Side-chain changes in a minibinder against a Hymenobacter response regulator

The target is a LytR/AlgR family response regulator transcription factor from Hymenobacter, possibly a single domain of it.

Target sequence: MPLTDILWLEAYGNYVKVHTATGRLVVTDTLRRLLANELPAPAFLRVHKSYVVPLQQVERMEGNQLTVRGGQVLPLGAAFRQDFLRHWPGTAG

Starting binder sequence: MEEEDEEEDEPEEEAERARRRAARRARRFVRRYRRLFARRGGRSDPEALRALRELQRQWQFLLLRFLRKRAIPEEDQ

The predicted pose of the binder on its target:
């Protein structure tokens, strides 16, 4: 049975790409609207003007970059760093 | 103009109501979590984070179904 976890979301023009463990979905929406309605913070956090991550999928932070489950590396924007650090606990171990 | 007795959209309306309930439940949880988190000075709390993970895991299934229904068809991507 494939994993159904959302790994990260990406703003792309007038669309949002939803990257999941089983593939990608493309919806006509904005990260702002999704965060306001379906992706509640801090379960989902904006980490860059173009990226949202589920808090649980962030495995590592190194400098201004985040590594998400599956190996994807995303930028952590300076404007988003403090809010991210307020919520992300680091690795469980 | 729709008459009132041919509304056979029960499966779609049930799915939409279930989605709306799940979204409300998620927002209530996040509001409560934020309130508790703010009272502790913004420090991470293992119990609150575990509860957040559990909530996210429970509703992510419904969220993906919602997003999949709204997704642009496969060939139009």
């Amino acid at each position: 049975m494939p994993l159904t976890d959302i790994l990260w979301l990406e703003a792309y023009g007038n669309y949002v790409k939803v990257h999941t463990a089983t593939g990608r979905l493309v919806v006509t929406d904005t990260l702002r609207r999704l965060l306001a309605n379906e992706l509640p913070a801090p379960a989902f956090l904006r980490v860059h003007k173009s990226y949202v991550v589920p808090l649980q999928q962030v495995e590592r932070m190194e400098g201004n970059q985040l590594t998400v489950r599956g190996g994807q590396v995303l930028p952590l924007g300076a404007a988003f760093r403090q809010d991210f650090l307020r919520h992300w606990p680091g690795t469980a171990g | 103009m729709e008459e009132e007795d041919e509304e056979e959209d029960e499966p779609e309306e049930e799915a939409e109501r279930a989605r709306r309930r799940a979204a409300r439940r998620a927002r209530r949880f996040v509001r409560r979590y934020r309130r508790l988190f703010a009272r502790r000075g913004g420090r991470s709390d293992p119990e609150a984070l575990r509860a957040l993970r559990e909530l996210q895991r429970q509703w992510q299934f419904l969220l993906l179904r919602f997003l999949r229904k709204r997704a642009i068809p496969e060939e139009d991507q």

All structures and outcomes here are computed rather than measured, with the effect of each change inferred from a prediction of the complex.

Candidate 1 changes Arg34 to Phe and Arg70 to Lys. With the starting binder as the baseline, predicted affinity stays about level. In the binder's first helix, Arg34 only grazes the target, whereas Phe34 rests against target Pro42, Leu55 and Gln56. In the second helix, Lys70 keeps the salt bridge to target Asp29 but lacks arginine's hydrogen bond to the backbone of target Thr28. The binder also shifts, so gains and losses may cancel. The starting binder remains the current lead.

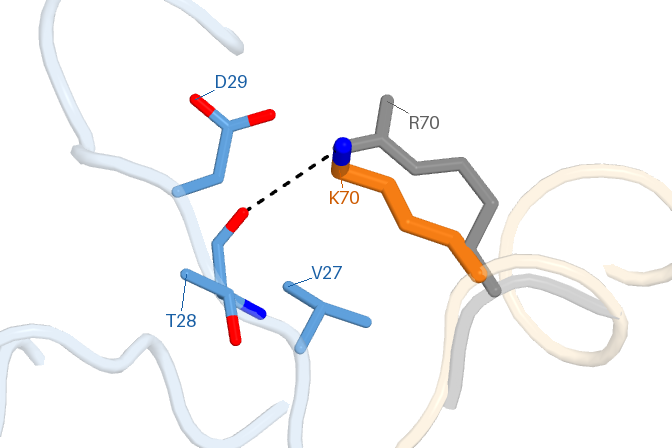
Arg70 to Lys beside target Val27, Thr28 and Asp29, with the old side chain gray, the new one orange and target residues blue. Dashes in these pictures mark polar contacts in a single prediction; the discussion ignores those that don't recur across predictions.

Candidate 2 changes Tyr33 to Thr and Leu63 to Gly. For this variant, predicted affinity improves. Position 33 touches target Pro42 either way. In the second helix, Leu63 lies against target Ile6, Glu38, Leu39 and Phe44, and glycine gives up nearly all of that. Elsewhere, binder Arg43 gains a hydrogen bond to the backbone of target Leu85, and binder Leu55 meets target Pro42 and Ala43. Removing bulk may let the helices settle differently, though neither change is tested alone. Both are carried forward.

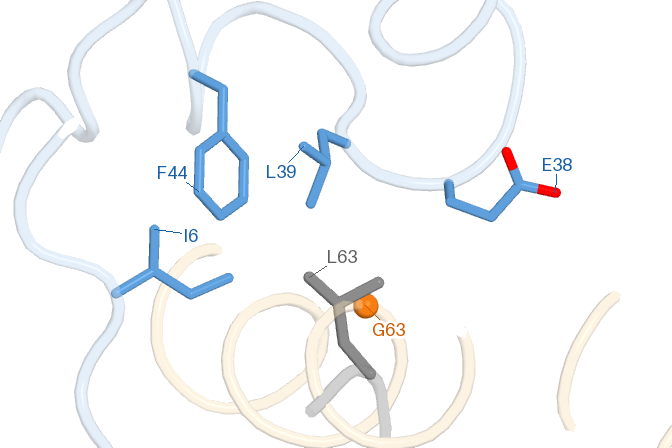
Leu63 to Gly, with target Ile6, Glu38, Leu39 and Phe44.

Candidate 3, bearing Trp59 to Gly and Arg70 to Lys, is predicted to engage the target far less tightly than the current lead. In the lead, Trp59 covers target Glu38 and Pro40, while Arg70 bonds to target Thr28 and Asp29. The variant has no reliable placement, so its contacts are unknown. Removing a large ring with nothing added nearby may be costly, especially alongside a change at position 70. Neither change is kept.

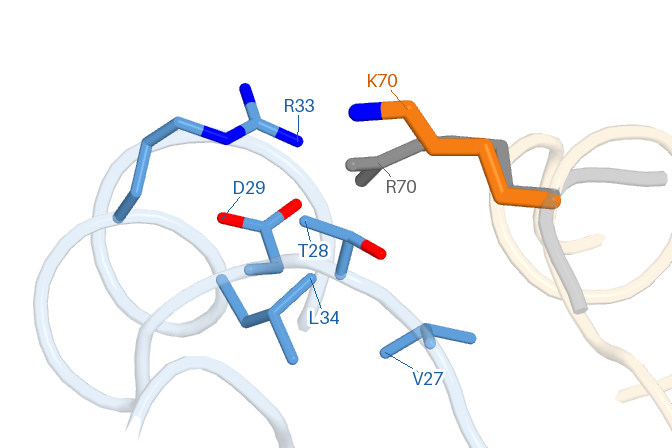
Arg70 to Lys, with target Thr28, Asp29 and Arg33.

Candidate 4 introduces Arg27 to Glu and Leu67 to Phe, and the modelled complex is much weaker. Arg27, in the first helix, only brushes target Ala36 and Asn37. Leu67, in the second, sits among target Val18, Val27, Leu34 and Leu39, a hydrophobic patch where a rigid ring may not fit. The charge reversal could also matter, and there is no trustworthy structure to settle it. The lead stands.

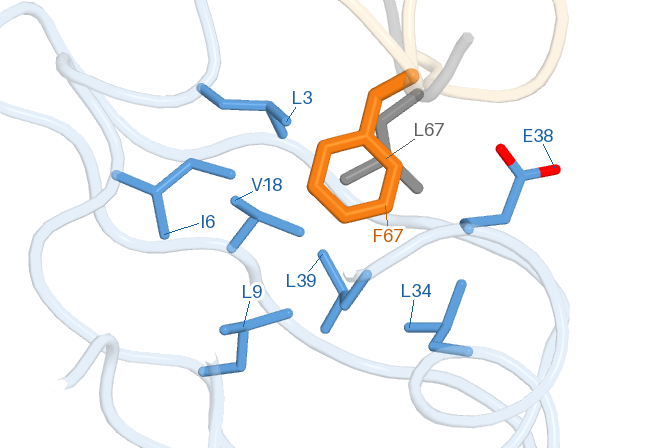
Leu67 to Phe, with target Ile6, Val18, Leu34 and Leu39.

Candidate 5 combines Arg34 to Trp, Phe37 to Leu and Leu64 to Gln. Against the target, this form is predicted to perform far worse than the current lead. In the lead, Arg34 hydrogen-bonds to the backbone of target Ala41, Phe37 leans on target His87, and Leu64 covers target Thr4 and Ile6. The variant cannot be placed with confidence, but it plausibly loses that bond and puts a polar amide on a largely nonpolar surface. All three changes are dropped.

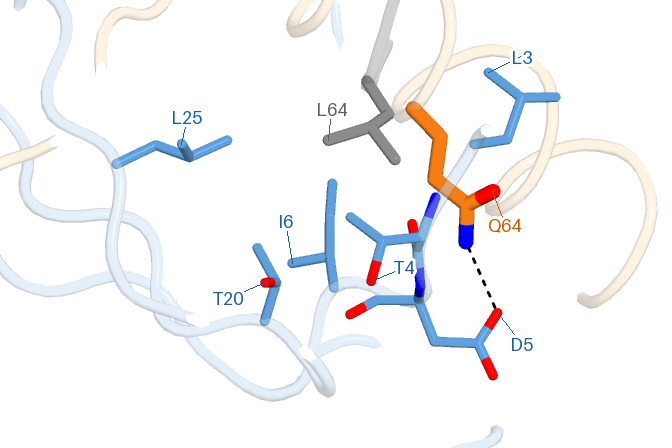
Leu64 to Gln, with target Thr4, Ile6 and Leu25.

Candidate 6 changes Thr33 to Ile, Trp59 to Leu and Arg70 to Glu. Relative to the current lead, this sharply lowers predicted affinity and leaves the binding mode uncertain. Thr33 and Trp59 normally meet the target loop around Pro40 and Pro42. The clearest chemical suspect is Glu70, which would face target Asp29 with a like charge in place of a salt bridge, though its share cannot be separated out. The lead is unchanged.

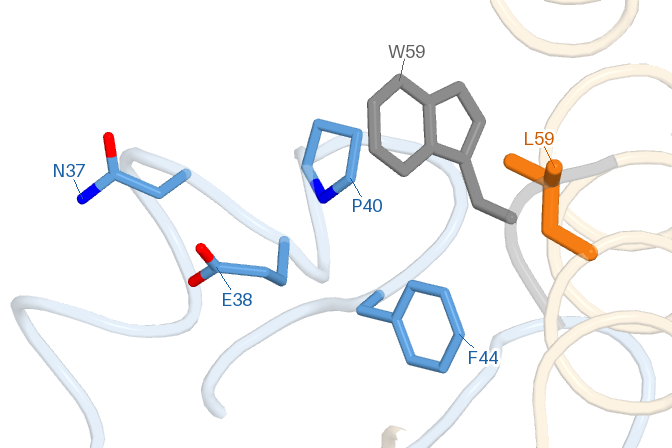
Trp59 to Leu near target Glu38, Pro40 and Phe44, with the variant laid onto the earlier design's pose.

Candidate 7 changes Phe37 to Met, Phe66 to Leu and Ala71 to Gly. Its computed affinity declines steeply. The original residues touch target His87, Glu38 and Leu25, respectively. Glycine removes the methyl group facing target Leu25 and may loosen the binder's tail, while two aromatic rings go at the same time. With no dependable model of the complex, the cause stays open, and the set is discarded.

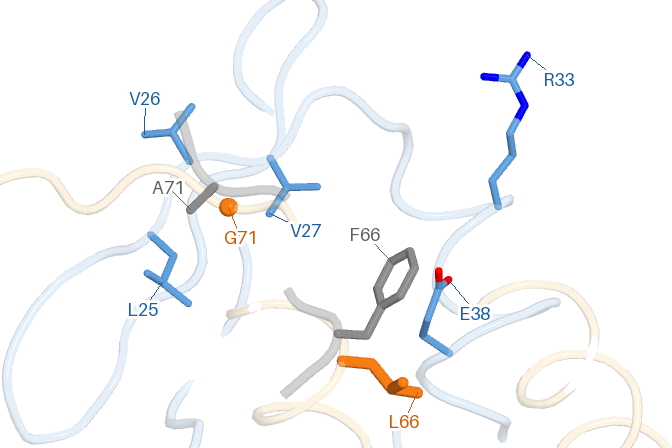
Ala71 to Gly and Phe66 to Leu, with target Leu25, Val26 and Glu38.

Candidate 8, carrying Arg27 to Leu, Leu49 to Gln and Arg70 to Pro, is expected to hold the target far less tightly than the current lead. Arg27 makes little contact, but Leu49 sits on target Pro89, a nonpolar partner less suited to glutamine. Proline cannot reproduce Arg70's bonds to target Thr28 and Asp29 and may distort the end of the helix. These are inferences, since no clear docking emerges. Nothing is carried forward.

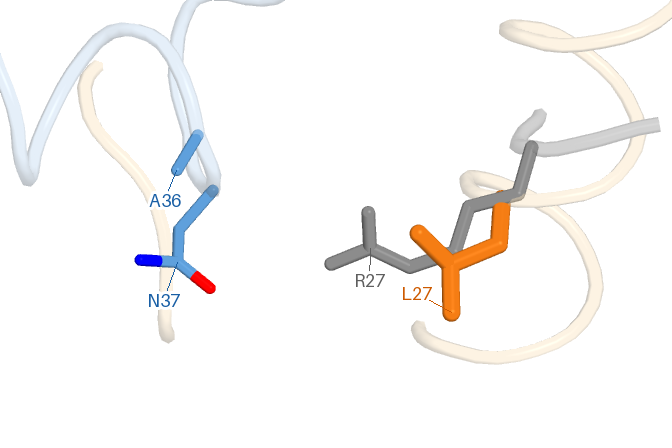
Arg27 to Leu near target Ala36 and Asn37, with the variant overlaid on the earlier design's pose.

Candidate 9 brings in Leu52 to Met and Leu64 to Phe, and the predicted complex is much weaker. Both are in the second helix, with Leu52 against target Pro42 and Leu64 against target Thr4 and Ile6. The new contacts are unresolved. Both a polar and an aromatic replacement for Leu64 have now appeared in poor candidates, suggesting that leucine's size and shape suit the spot, although neither came alone. The lead stays.

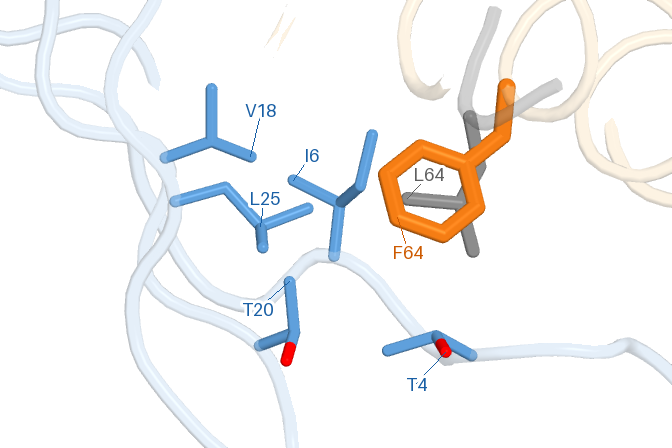
Leu64 to Phe, with target Thr4, Ile6, Val18 and Leu25.

Candidate 10 changes Leu52 to Phe, Leu55 to Met and Phe66 to Leu, all in the binder's second helix. This form performs better than the current lead in the prediction. Phe52 keeps the contact with target Pro42 and also reaches target Leu55, Met55 makes no consistent contact, and Leu66 still meets target Glu38. Binder Arg19 gains a salt bridge to target Asp29, albeit near the like charge of target Arg33, while binder Arg34 loses its backbone hydrogen bond. Wider hydrophobic coverage by Phe52 may contribute, but the gain belongs to the set, which becomes the current lead.

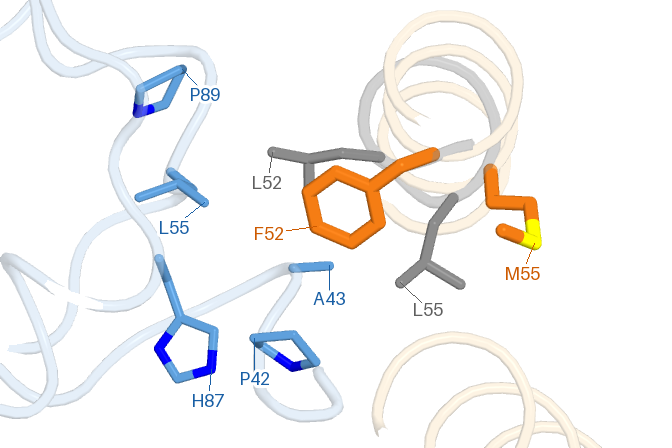
Binder Leu52 to Phe and Leu55 to Met, with target Pro42, Ala43 and Leu55.

Candidate 11 changes binder Phe37 to Lys and Gln56 to Thr. With the current lead as the baseline, the pair greatly lowers predicted affinity. Phe37 lies against target Pro42 and His87, and binder Gln56 against target Ala43 and Gln56. Lysine puts a charge where a ring was, and threonine is shorter and less comfortable in a helix. Either could explain why the variant finds no convincing position, and both are dropped.

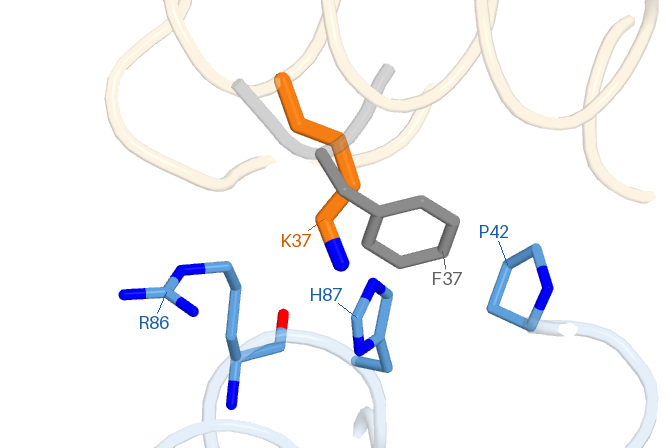
Phe37 to Lys near target Pro42, Arg86 and His87, with the variant superimposed on the earlier design's pose.

Candidate 12 pairs Phe37 to Lys with Arg68 to Gln. For this variant, modelled affinity falls a long way. Lys37 loses the ring's contacts with target Pro42 and His87 and only skims target Arg86, whereas Gln68 touches target Leu25 just as arginine does. Binder Phe29 and Phe52 also lose contacts with the target. That points toward position 37 without proving it. The lead is retained.

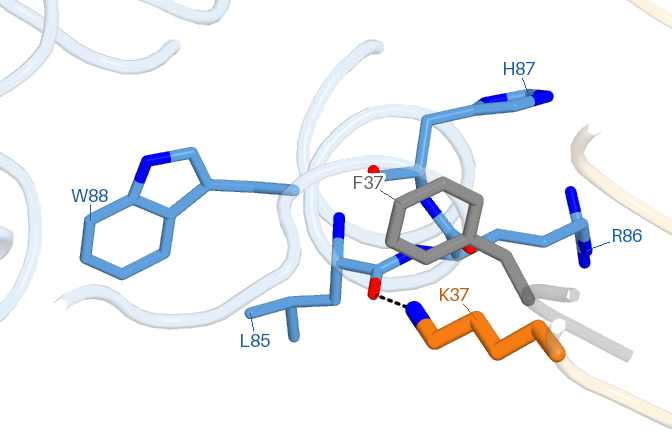
Phe37 to Lys near target Arg86, His87 and Trp88, with the old binder laid onto the new pose.

Candidate 13, with Ala22 to Gln and Ile72 to Lys, is predicted to engage the target much less tightly than the current lead. Ala22 hardly reaches target Asn37. Ile72, in the tail, nestles against target Tyr15 and Val26 and pairs its backbone with that of Val26. Lysine could in principle make the same backbone bond, but branched, hydrophobic isoleucine probably suits this strand better. No firm structure is available to check, and the pair is rejected.

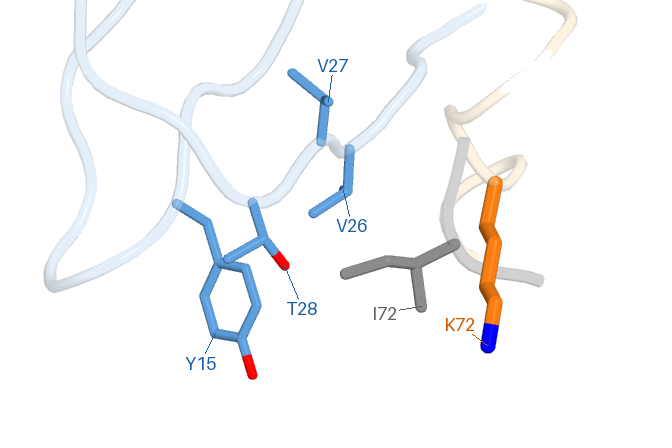
Ile72 to Lys, with target Tyr15, Val26 and Thr28.

Candidate 14 introduces Ala48 to Tyr, Gln60 to Leu and Arg68 to Gln, and the computed complex is far weaker. Position 48 makes no lasting contact either way, and position 68 stays on target Leu25. Leu60 keeps touching target Ile6 and Phe44 and adds Pro54, but cannot make glutamine's hydrogen bond to the Ile6 backbone. Extra hydrophobic contact seems not to repay that bond, although several contacts elsewhere are lost too. The lead holds.

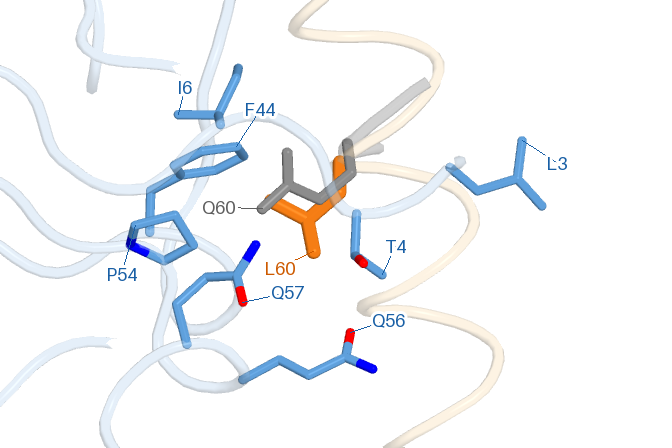
Gln60 to Leu, with target Ile6, Phe44 and Pro54.

Candidate 15 changes Ala26 to Phe, Val30 to Leu and Trp59 to Gly. Against the target, this form is predicted to do better than the current lead. In the first helix, Phe26 extends alanine's contact with target Pro40 to Ala43, and Leu30 rests on target Pro42, where valine only grazes Ala41. Gly59 largely gives up tryptophan's hold on target Glu38 and Pro40. The binder shifts, bringing its Phe37 and Arg43 onto target Pro89 and losing Arg19's contacts, both the salt bridge and the nearby like charge.

Gly59 also appears in candidate 3, which fares badly, so its context evidently matters. One reading is that the larger first-helix residues take over the target loop that tryptophan vacates. All three changes are carried forward.

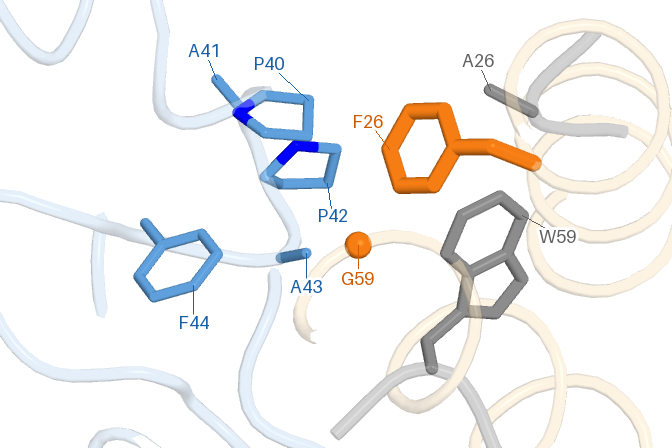
Ala26 to Phe and Trp59 to Gly near target Pro40, Ala43 and Phe44, with the old binder overlaid on the new pose.

Candidate 16 changes binder Gln56 to Pro, Gln60 to Asn and Arg68 to Gln. Compared with the current lead, this lowers predicted affinity drastically and yields no credible placement. In the lead, binder Gln56 hydrogen-bonds to the backbones of target Ala43 and Gln56, Gln60 bonds to that of target Ile6, and Arg68 touches target Met1. Proline would remove the first bonds and probably disturb the helix, while asparagine may be too short to reach target Ile6. None is kept.

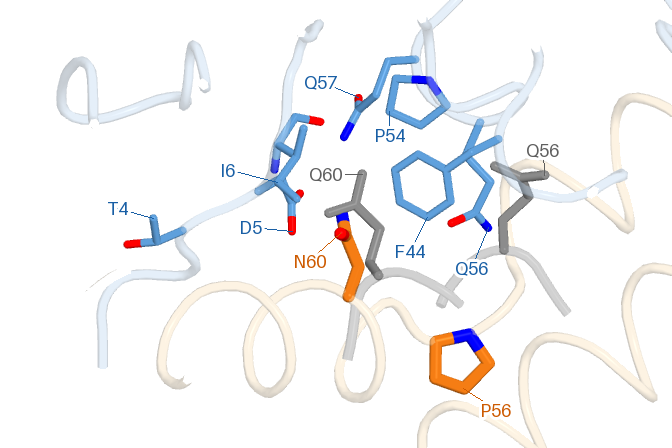
Binder Gln60 to Asn and Gln56 to Pro, with target Asp5, Ile6, Phe44 and Gln56.

Candidate 17 changes Phe37 to Lys, Ser44 to Pro and Glu74 to Gln. Its expected affinity declines severely, and its contacts cannot be read reliably. Phe37 now sits on target Pro89, while Ser44, in the loop between the helices, has no stable partner. Glu74, in the tail, forms salt bridges with target Lys17 and Arg24, which neutral glutamine cannot do. Both ends of the interface may therefore suffer. The lead remains.

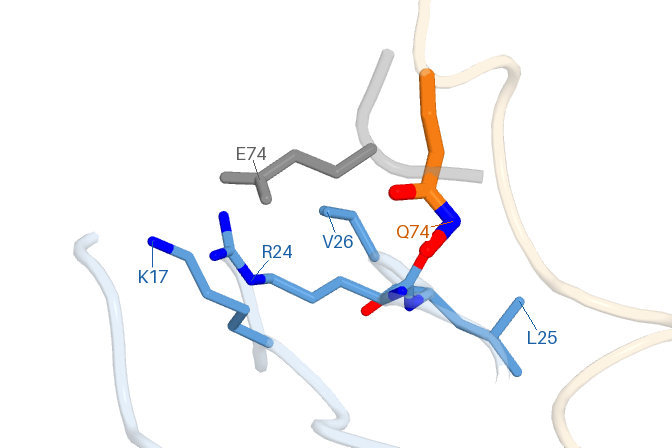
Glu74 to Gln, with target Lys17, Arg24 and Val26.

Candidate 18, bearing binder Gln56 to Thr, Gln60 to Leu and Glu74 to Gln, is predicted to bind far less tightly than the current lead. No well-defined complex results. Chemically, the changes threaten the bonds to the backbone of target Ala43, Gln56 and Ile6 along with the salt bridges to target Lys17 and Arg24. Each has appeared in another poor candidate, but never alone, and all are discarded.

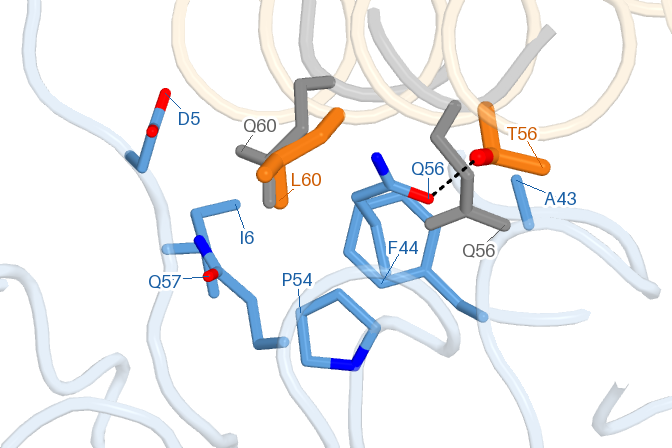
Binder Gln60 to Leu and Gln56 to Thr, with target Ile6, Ala43, Phe44 and Gln56.

The best design overall is candidate 15, which has a confidently modelled interface and is predicted to be far better than the start. It carries Ala26 to Phe, Val30 to Leu, Tyr33 to Thr, Leu52 to Phe, Leu55 to Met, Trp59 to Gly, Leu63 to Gly and Phe66 to Leu.

Final binder sequence: MEEEDEEEDEPEEEAERARRRAARRFRRFLRRTRRLFARRGGRSDPEALRAFREMQRQGQFLGLRLLRKRAIPEEDQ

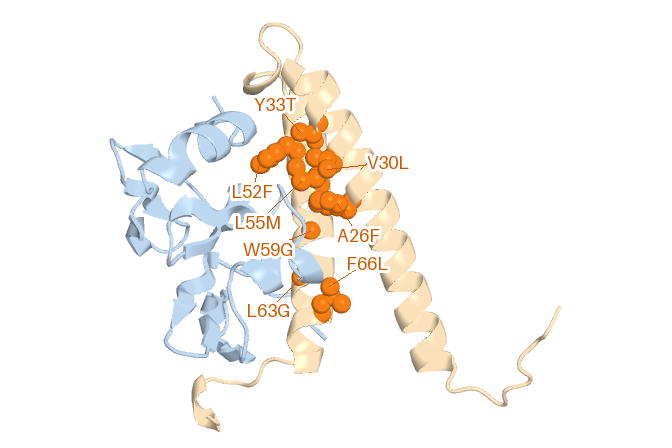
The whole final complex, with the target pale blue, the binder pale orange and side chains that differ from the start as orange spheres.

Because every candidate combines changes, preferences at single positions are inferences. The predictions favor nonpolar coverage of the target's proline-bearing loops: binder Phe26 and Leu30 over target Pro40, Pro42 and Ala43, and binder Phe37, Leu49 and Phe52 around target Pro89. They favor leucine at binder positions 64 and 67, beside target Ile6. More bulk is not always preferred, since the best design has glycine at 63 and, with larger residues at 26 and 30, at 59.

Among polar contacts, the predictions favor long side chains that reach the target's backbone, namely binder Arg43, Gln56 and Gln60. They also favor a positive residue at 70 facing target Asp29, a branched hydrophobic one at 72 along target Val26, and an acidic one at 74 facing target Lys17 and Arg24. On this evidence, the things to avoid are lysine at binder position 37 or 72, aromatic rings at 64 or 67, glutamine replacing leucine at 49 or 64, shorter or nonpolar substitutes for the glutamines at 56 and 60, proline in the second helix, and loss of the matching charges at 70 and 74.